The starting design was an antibody Fv, a paired heavy-chain and light-chain variable domain, set against an anti-sigma factor antagonist from Cerasicoccus. Proteins of this family help control transcription by binding anti-sigma factors. All structures and outcomes described here were calculated, and none was measured.

Target sequence: MELKVIRADDEVSHIALIGRMDHNGVSVVELKFLASTASRHKPTIVDMSEVTFVVSLGIRMLLGAAKSLQAQGCKIALVKTQPLVAETLRLAKLDQIFVLADTEEEALEKILAK

Starting design, heavy-chain then light-chain: VH: QVQLVQSGAEVKKPGSSVKVSCKASGGTFGIGPVSWVRQAPGQGLEWMGWIRPIFGVANYAQKFQGRVIITADESSNTAYMELNSLKSEDTAVYYCAKEEDDDDEDLFPVLGPGFDIWGQGTMVTVSS VL: DIVLTQTPLSLPVSLGDQASISCRSSQSLLFGGRFSLLHWYLQKPGQSPKLLIYKASNRASGVPDRFSGSGSGTDFTLKISRVEAEDLGVYFCSQDYGSSPPTFGAGTKLELK

In silico complex, binder last:
């Protein structure tokens, strides 16, 4: 799994995850993921468009960041999540934790809204 | 491994409230939801709502919306269900239940094995 | 809400009989073409429900292999190859197809003739 930083400024954290969020994929990116999201204490966008597979450990990594950001009053959005992954998140009511958005523009609007 | 231990039986009058506790022992609730399910004498099971204790986010069945309050105290590993405006038809055994937290590489852990961990149940009797 | 209809509601048996219990869902429980989100529980008198079968066909830990689940989508069956005294009680199917609240079937009482 690969992580790319798209935007990291005073207003937002925006990253992309690429590949499989399985045990191996998470172990490769987790430290960089948390440093690029939770540790910045900003409204956060995670581009999921190139995430092809997610296991429980991947969901836990995302929830760990969400918990840390919630403590700072910051929202986290998952953008362009593939249909099966998005449906899983909604079935588990995790759309109450993550903002699920179809576009970056929608995500940005929702994570910056009061 | 995790056990759910509930508070003791209660006898209540119509119009009053009851608050049942559910404590995780031998571990934590983890990241998954804790559900409340009730069973009237000789009847089936009825889901009332759930909470994710780590986030404090609760959901309620439409039937109980406005009468039930589900909360959690993460620091004490305890979830609570409060049912208000009690009626005789609220006489039931109240269970808390959860799925075991799973480190499995399965595709969707939040779609786990159903309720595999149940509290012992709390009998609430509503009578005049 | 997703309605689960169990048949029969009462199943008298002799020990050693085969038993078969049906659960029908008002909507498909098939998620992602891979998992049917239907589970089976046994509740013995005075006890909490105990998970037997999850995701239609998977036996929970410690459940004897005389229990088997089958079906997909809307029609599901629990079978007991040879009923033992410890199998008596009420069997419930349940679903947790999260777009609806979790629901339960009315139960099937497995009892001696």
């Amino acid at each position: 799994m690969e992580l790319k930083v798209i935007r990291a400024d005073d207003e937002v954290s925006h990253i992309a995850l690429i590949g499989r969020m399985d045990h191996n994929g998470v172990s490769v990116v987790e430290l960089k993921f948390l440093a690029s999201t939770a540790s910045r204490h900003k409204p956060t966008i995670v581009d999921m468009s190139e995430v092809t597979f997610v296991v429980s450990l991947g969901i836990r990594m995302l929830l760990g960041a969400a918990k840390s950001l919630q403590a700072q009053g910051c929202k986290i959005a998952l953008v362009k999540t593939q249909p099966l992954v998005a449906e899983t998140l909604r079935l588990a009511k995790l759309d109450q934790i993550f903002v699920l958005a179809d576009t970056e523009e929608e995500a940005l609007e929702k994570i910056l809204a009061k | 491994q995790v056990q759910l231990v509930q508070s003791g039986a209660e006898v209540k009058k119509p119009g009053s409230s009851v608050k049942v506790s559910c404590k995780a022992s031998g571990g934590t609730f983890g990241i998954g939801p804790v559900s409340w399910v009730r069973q009237a004498p000789g009847q089936g099971l009825e889901w009332m709502g759930w909470i994710r204790p780590i986030f404090g986010v609760a959901n309620y069945a439409q039937k109980f919306q406005g009468r039930v309050i589900i909360t959690a105290d993460e620091s004490s590993n305890t979830a609570y269900m409060e049912l208000n405006s009690l009626k005789s038809e609220d006489t039931a055994v109240y269970y808390c239940a959860k799925e075991e937290d799973d480190d499995d590489e399965d595709l969707f852990p939040v779609l786990g094995p159903g309720f595999d961990i149940w509290g012992q149940g709390t009998m609430v009797t509503v009578s005049s | 809400d997703i309605v689960l209809t169990q048949t029969p509601l009462s199943l008298p048996v002799s020990l050693g009989d085969q038993a078969s219990i049906s659960c029908r869902s008002s909507q498909s429980l098939l998620f992602g073409g891979r998992f049917s989100l239907l589970h089976w529980y046994l509740q013995k008198p005075g006890q909490s429900p105990k998970l037997l079968i999850y995701k239609a066909s998977n036996r929970a830990s410690g459940v004897p292999d005389r229990f088997s689940g089958s079906g997909s989508g809307t029609d599901f069956t629990l079978k007991i190859s040879r009923v033992e005294a410890e199998d008596l009680g009420v069997y419930f199917c349940s679903q947790d197809y999260g777009s609806s609240p979790p629901t339960f079937g009315a139960g099937t009482k497995l009892e001696l003739k």

Residues are numbered sequentially along each chain. The starting design sat across a largely helical face of the target. The heavy-chain CDR-H2 lay over one end, where Phe55 met target Leu63, Ala66, Lys67 and Ile97, and Arg52 reached the backbone of target Ala92. The heavy-chain CDR-H3 ran along target Ser56, Arg60, Leu84 and Leu91. The light-chain contributed mainly Phe31, which rested on target Leu84, Glu87, Thr88 and Leu91.

## Heavy-chain V57T

The first design carried one substitution, V57T, in CDR-H2. In the parent sequence, heavy-chain Val57 lay against target Gln96 and Ile97. Taken alone, the V57T variant was predicted to bind about as tightly as the parent sequence, which was kept unchanged. Thr57 made no lasting contact with the target, and heavy-chain Val110 lost its contact with Ala92. Threonine is close to valine in size but more polar, which may explain the lost contact with Ile97; the modelled affinity apparently depended little on it.

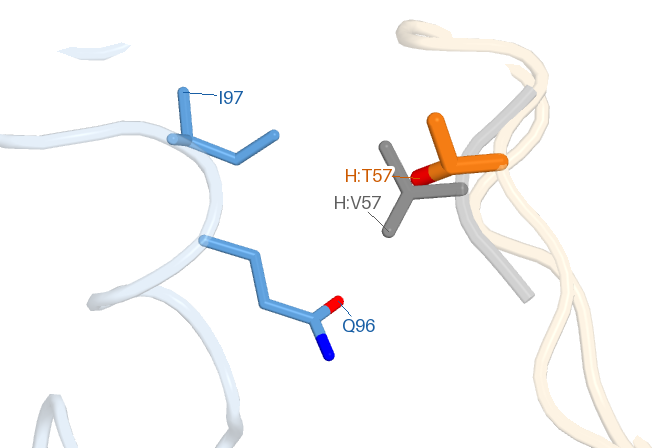
Close-up of heavy-chain V57T, old side chain gray and new one orange, with target Gln96 and Ile97 in blue. These views use one predicted model apiece and draw its polar contacts as dashes; the text follows the consensus of the predictions, so the two can differ.

## Heavy-chain R52W with light-chain S99L

This design combined R52W in CDR-H2 with S99L in the light-chain CDR-L3. Heavy-chain Arg52 had hydrogen-bonded through its side chain to the backbone of target Ala92 and lain against Leu94; light-chain Ser99 had no lasting contact. The R52W/S99L variant was predicted to bind the target worse, and the parent sequence stood. Neither new side chain could be placed reliably, so the contacts do not explain the result. Loss of the arginine hydrogen bond may have contributed, but the two substitutions were not separated.

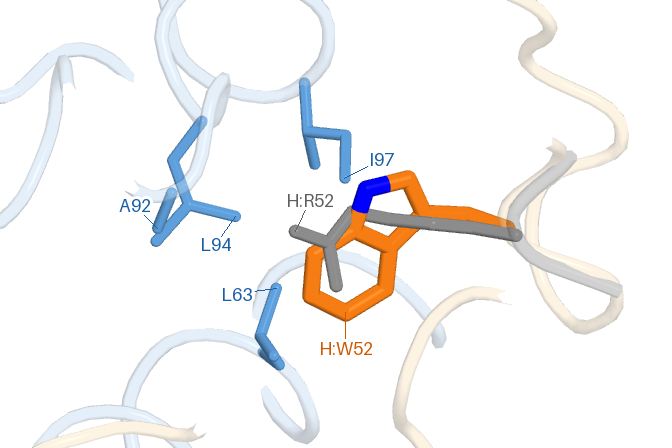
Close-up of heavy-chain R52W, with target Leu63, Ala92, Leu94 and Ile97.

## Heavy-chain F55E

The substitution here was F55E, in CDR-H2. Heavy-chain Phe55 had covered target Leu63, Ala66, Lys67 and Ile97. In summary, F55E was a predicted setback and was not carried forward. Glu55 kept only the contact with Ile97. Around it, heavy-chain Ile54 lost its backbone hydrogen bond to Lys67, and contact with Leu91 passed from heavy-chain Leu111 to Val110. The likely reason is that a charged side chain suits a mostly hydrophobic patch poorly; the nearby lysine did not compensate.

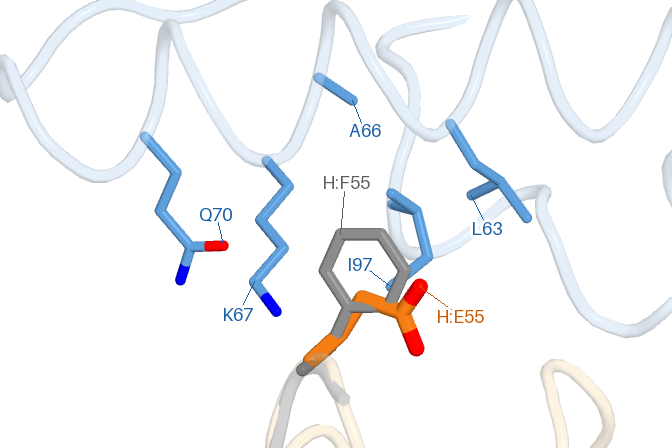
Close-up of heavy-chain F55E, with target Leu63, Ala66, Lys67, Gln70 and Ile97.

## Heavy-chain R52T

This design returned to heavy-chain position 52 with R52T, again replacing the arginine that bonded to the Ala92 backbone and touched Leu94. The reading on R52T was a probable loss in predicted affinity, and the parent sequence was retained. Thr52 had no lasting contact with the target. Heavy-chain Phe55 gained Gln70, but Ile54 lost its backbone hydrogen bond to Lys67 and Pro109 lost Val55 and Ser56. Threonine is probably too short to replace arginine's reach.

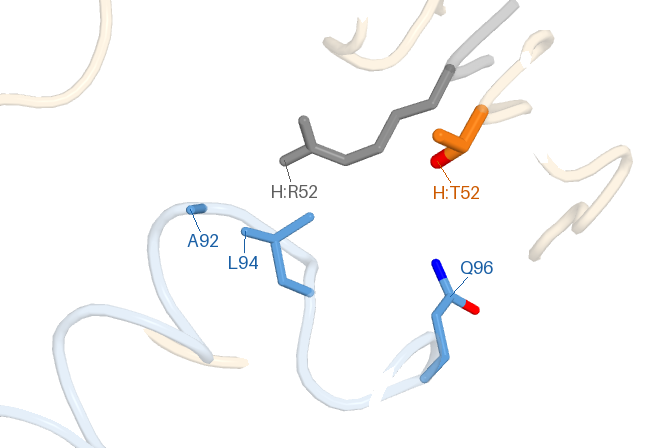
Close-up of heavy-chain R52T, with target Ala92, Leu94 and Gln96.

## Heavy-chain V57I

V57I placed a larger hydrophobic side chain where heavy-chain Val57 had touched target Gln96 and Ile97. Taken alone, the V57I variant was predicted to bind more tightly than the parent sequence, and Ile57 was carried forward. The contacts do not account for this: Ile57 lay against Gln96 only, and heavy-chain Val110 again lost Ala92. The extra hydrophobic bulk may have helped in a way the contacts do not show.

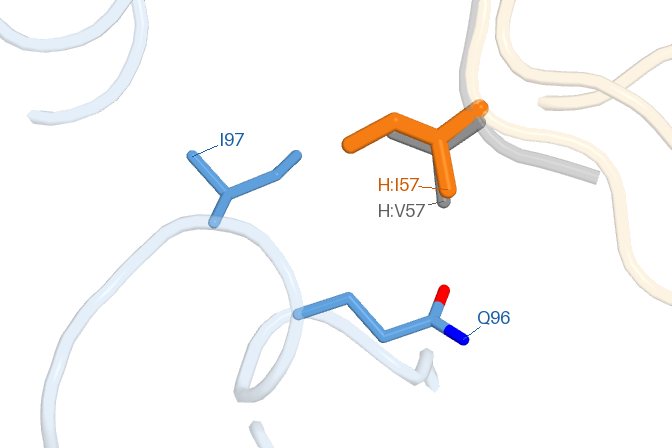
Close-up of heavy-chain V57I, with target Gln96 and Ile97.

## Heavy-chain N59R

The next substitution, N59R, also fell in CDR-H2, where heavy-chain Asn59 hydrogen-bonded to target Gln96. The N59R variant was predicted to bind the target far worse, and Asn59 was kept. Arg59 still lay against Gln96, but without the hydrogen bond. Heavy-chain Trp50 gained Gln96, Arg52 exchanged Leu94 for Ile97, Asp102 gained a backbone hydrogen bond to Arg60, and Ile31 lost Arg60. A likely cause is the added bulk and positive charge on a surface that already presents Lys93.

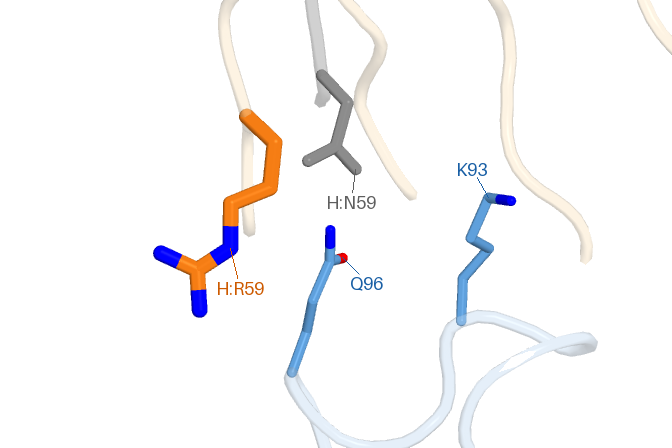
Close-up of heavy-chain N59R, with target Lys93 and Gln96.

## Heavy-chain V110F with light-chain P102I

This design paired V110F in CDR-H3 with P102I in the light-chain CDR-L3. Heavy-chain Val110 touched target Ile59 in the parent sequence; light-chain Pro102 touched nothing lasting. In summary, V110F/P102I was a predicted improvement, and both substitutions were carried forward. Phe110 reached Ile59, Leu63 and Leu94, while Ile102 remained without lasting contact. Heavy-chain Asp102 gained hydrogen bonds to Ser56 and Arg60, and Asp104 gained one between its backbone and that of Ser56. The larger aromatic ring probably filled the hydrophobic surface better, though the pair was not tested separately.

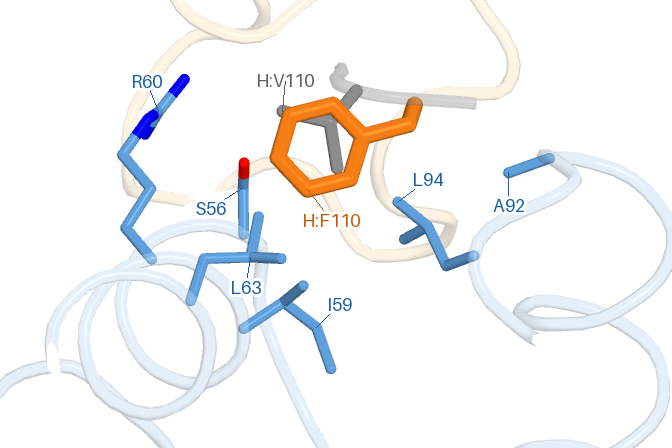
Close-up of heavy-chain V110F, with target Ser56, Ile59, Arg60, Leu63, Ala92 and Leu94.

## Heavy-chain F108I

F108I altered another CDR-H3 position, where heavy-chain Phe108 lay against target Leu84. The reading on F108I was a probable loss in predicted affinity, and Phe108 was kept. Ile108 met Thr88 instead of Leu84. The smaller, non-aromatic side chain probably gave up favorable hydrophobic contact with the leucine.

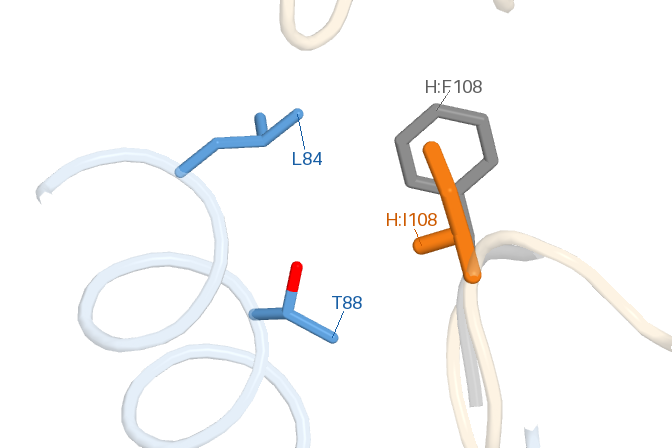
Close-up of heavy-chain F108I, with target Leu84 and Thr88.

## Heavy-chain L111S

L111S changed the heavy-chain CDR-H3 leucine that touched target Thr88, Leu91 and Ala92. Taken alone, the L111S variant was predicted to bind less tightly than the parent sequence, so Leu111 remained. Ser111 kept only Leu91. Heavy-chain Phe110 picked up Ala92, while light-chain Phe31 lost Thr88. A small polar side chain probably could not supply the hydrophobic contact that leucine had given.

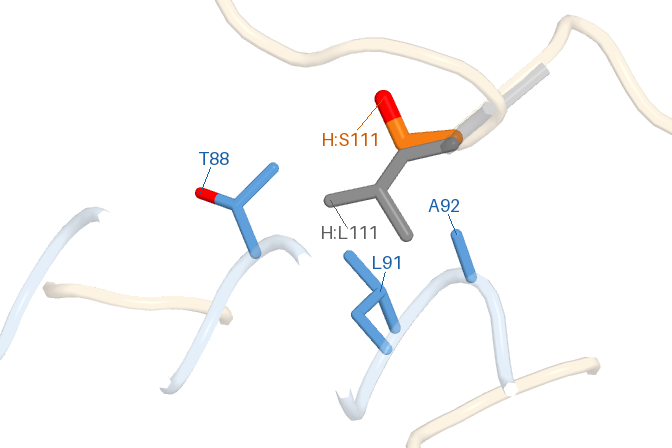
Close-up of heavy-chain L111S, with target Thr88, Leu91 and Ala92.

## Heavy-chain I31T

I31T was made in CDR-H1, where heavy-chain Ile31 rested on target Arg60 and Leu63. The I31T variant was predicted to bind the target about as well, and the parent sequence was left as it was. Thr31 held no lasting contact. The isoleucine's contacts therefore seem to have added little to the modelled affinity.

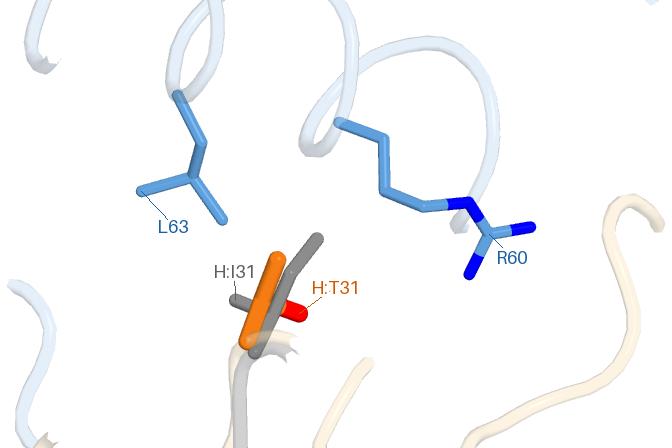
Close-up of heavy-chain I31T, with target Arg60 and Leu63.

## Heavy-chain I57S with light-chain F31Y

This design joined I57S in CDR-H2 to F31Y in the light-chain CDR-L1. Heavy-chain Ile57 touched target Gln96; light-chain Phe31 touched Leu84, Glu87, Thr88 and Leu91. In summary, I57S/F31Y was a predicted setback, and neither substitution was kept. Ser57 made only faint contact with Gln96 and Ile97. Tyr31 kept Glu87 and Leu91 and hydrogen-bonded to Thr88, but lost Leu84. Reduced hydrophobic contact at either position could be responsible; the design does not show which.

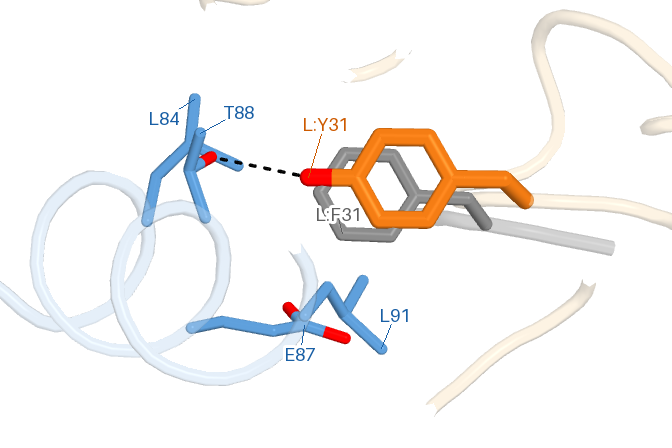
Close-up of light-chain F31Y, with target Leu84, Glu87, Thr88 and Leu91.

## Heavy-chain I54M

I54M exchanged one hydrophobic CDR-H2 side chain for another. Heavy-chain Ile54 lay against target Lys67 and hydrogen-bonded to it through its backbone. The reading on I54M was a probable gain in predicted affinity, and Met54 was carried forward. Met54 made the same two contacts, so they do not explain the gain.

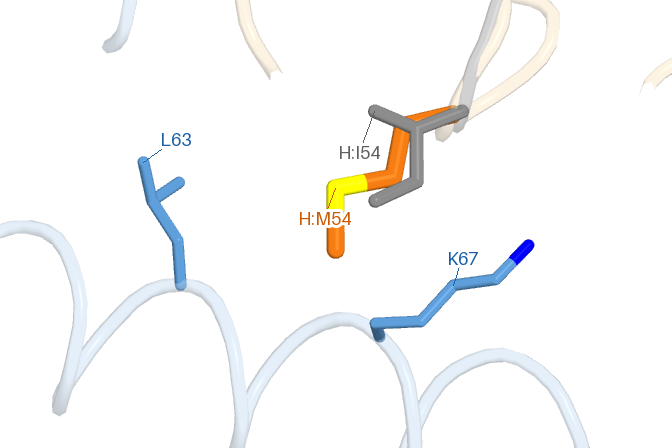
Close-up of heavy-chain I54M, with target Leu63 and Lys67.

## Heavy-chain R52F

R52F again replaced heavy-chain Arg52, with its side-chain hydrogen bond to the backbone of target Ala92 and its contact with Leu94. Taken alone, the R52F variant was predicted to bind about as tightly as the parent sequence, and Arg52 stayed. Phe52 lay against Lys93, Leu94 and Ile97. Heavy-chain Trp50 gained Gln96, Ile57 gained Ile97, and Asp103 gained a backbone hydrogen bond to Ser56, while Asn59 lost its hydrogen bond to Gln96 and Leu111 lost Thr88. The new hydrophobic contacts probably offset the lost hydrogen bond.

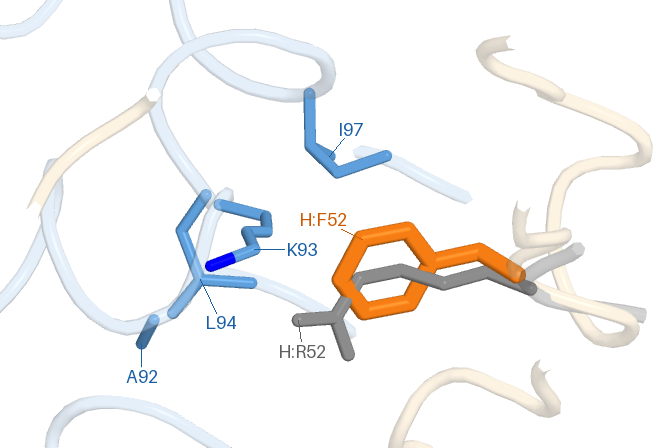
Close-up of heavy-chain R52F, with target Ala92, Lys93, Leu94 and Ile97.

## Heavy-chain D102Y and P109S with light-chain S100Y

This design combined D102Y and P109S in the heavy-chain CDR-H3 with S100Y in the light-chain CDR-L3. Heavy-chain Asp102 had a backbone hydrogen bond to target Arg60, Pro109 touched Val55, Ser56 and Ile59, and light-chain Ser100 grazed Lys93. The triple variant was predicted to bind the target better, and all three substitutions were carried forward. Tyr102 lay against Ser56 and Arg60 and hydrogen-bonded to Arg60; Ser109 made only slight contact with Ser56; light-chain Tyr100 lay against Lys93. Heavy-chain Asp103 gained a backbone hydrogen bond to Ser56, and Leu107 moved from Phe53 to Val85. The two larger aromatic side chains probably added contact, but no substitution can be credited individually.

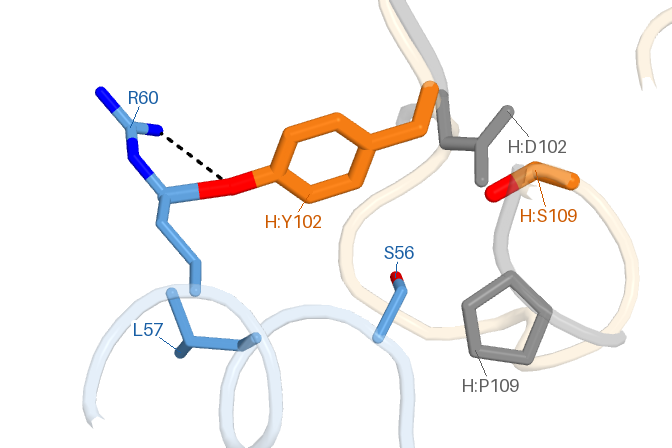
Close-up of heavy-chain D102Y and P109S, the old binder laid onto the new pose, with target Ser56, Leu57 and Arg60.

## Final design

The last design was the overall best and was predicted to bind far better than the starting design. It carried I54M, V57I, D102Y, P109S and V110F in the heavy-chain, and S100Y and P102I in the light-chain.

Final design, heavy-chain then light-chain: VH: QVQLVQSGAEVKKPGSSVKVSCKASGGTFGIGPVSWVRQAPGQGLEWMGWIRPMFGIANYAQKFQGRVIITADESSNTAYMELNSLKSEDTAVYYCAKEEDYDDEDLFSFLGPGFDIWGQGTMVTVSS VL: DIVLTQTPLSLPVSLGDQASISCRSSQSLLFGGRFSLLHWYLQKPGQSPKLLIYKASNRASGVPDRFSGSGSGTDFTLKISRVEAEDLGVYFCSQDYGSYPITFGAGTKLELK

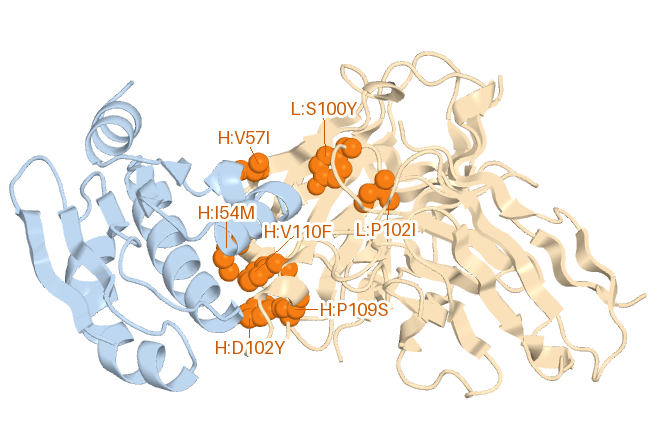
The whole final complex, target pale blue and binder pale orange, with side chains that differ from the starting design shown as orange spheres.

## What this target wants from a binder

The predictions favor a hydrophobic heavy-chain surface against the target's helices. Position 55 favored phenylalanine over glutamate against Leu63, Ala66 and Ile97, position 108 favored phenylalanine over isoleucine near Leu84, and position 111 favored leucine over serine near Thr88, Leu91 and Ala92. Phenylalanine at 110 looked favorable beside Ile59, Leu63 and Leu94, although it arrived with a light-chain change.

At position 52, the predictions favor a side chain that can either bond to the Ala92 backbone, as arginine did, or cover Leu94 and Ile97, as phenylalanine did. Threonine did neither, and tryptophan, tested only in a pair, gave no clear picture. Position 57 favored isoleucine over valine, with threonine close to valine; serine is doubtful, having been tested only in a pair. Methionine was favored at 54 for reasons the contacts leave open.

Near Gln96 and Lys93, a small neutral asparagine at position 59 was strongly favored over arginine. Tyrosines at heavy-chain 102, near Arg60, and light-chain 100, near Lys93, are promising but unproven individually. Light-chain Phe31 is best left alone until tyrosine is tested there by itself, while heavy-chain position 31 appears tolerant. Above all, the predictions advise against putting charge or small polar groups where the target offers leucine, isoleucine or alanine, and against adding positive charge beside its lysines.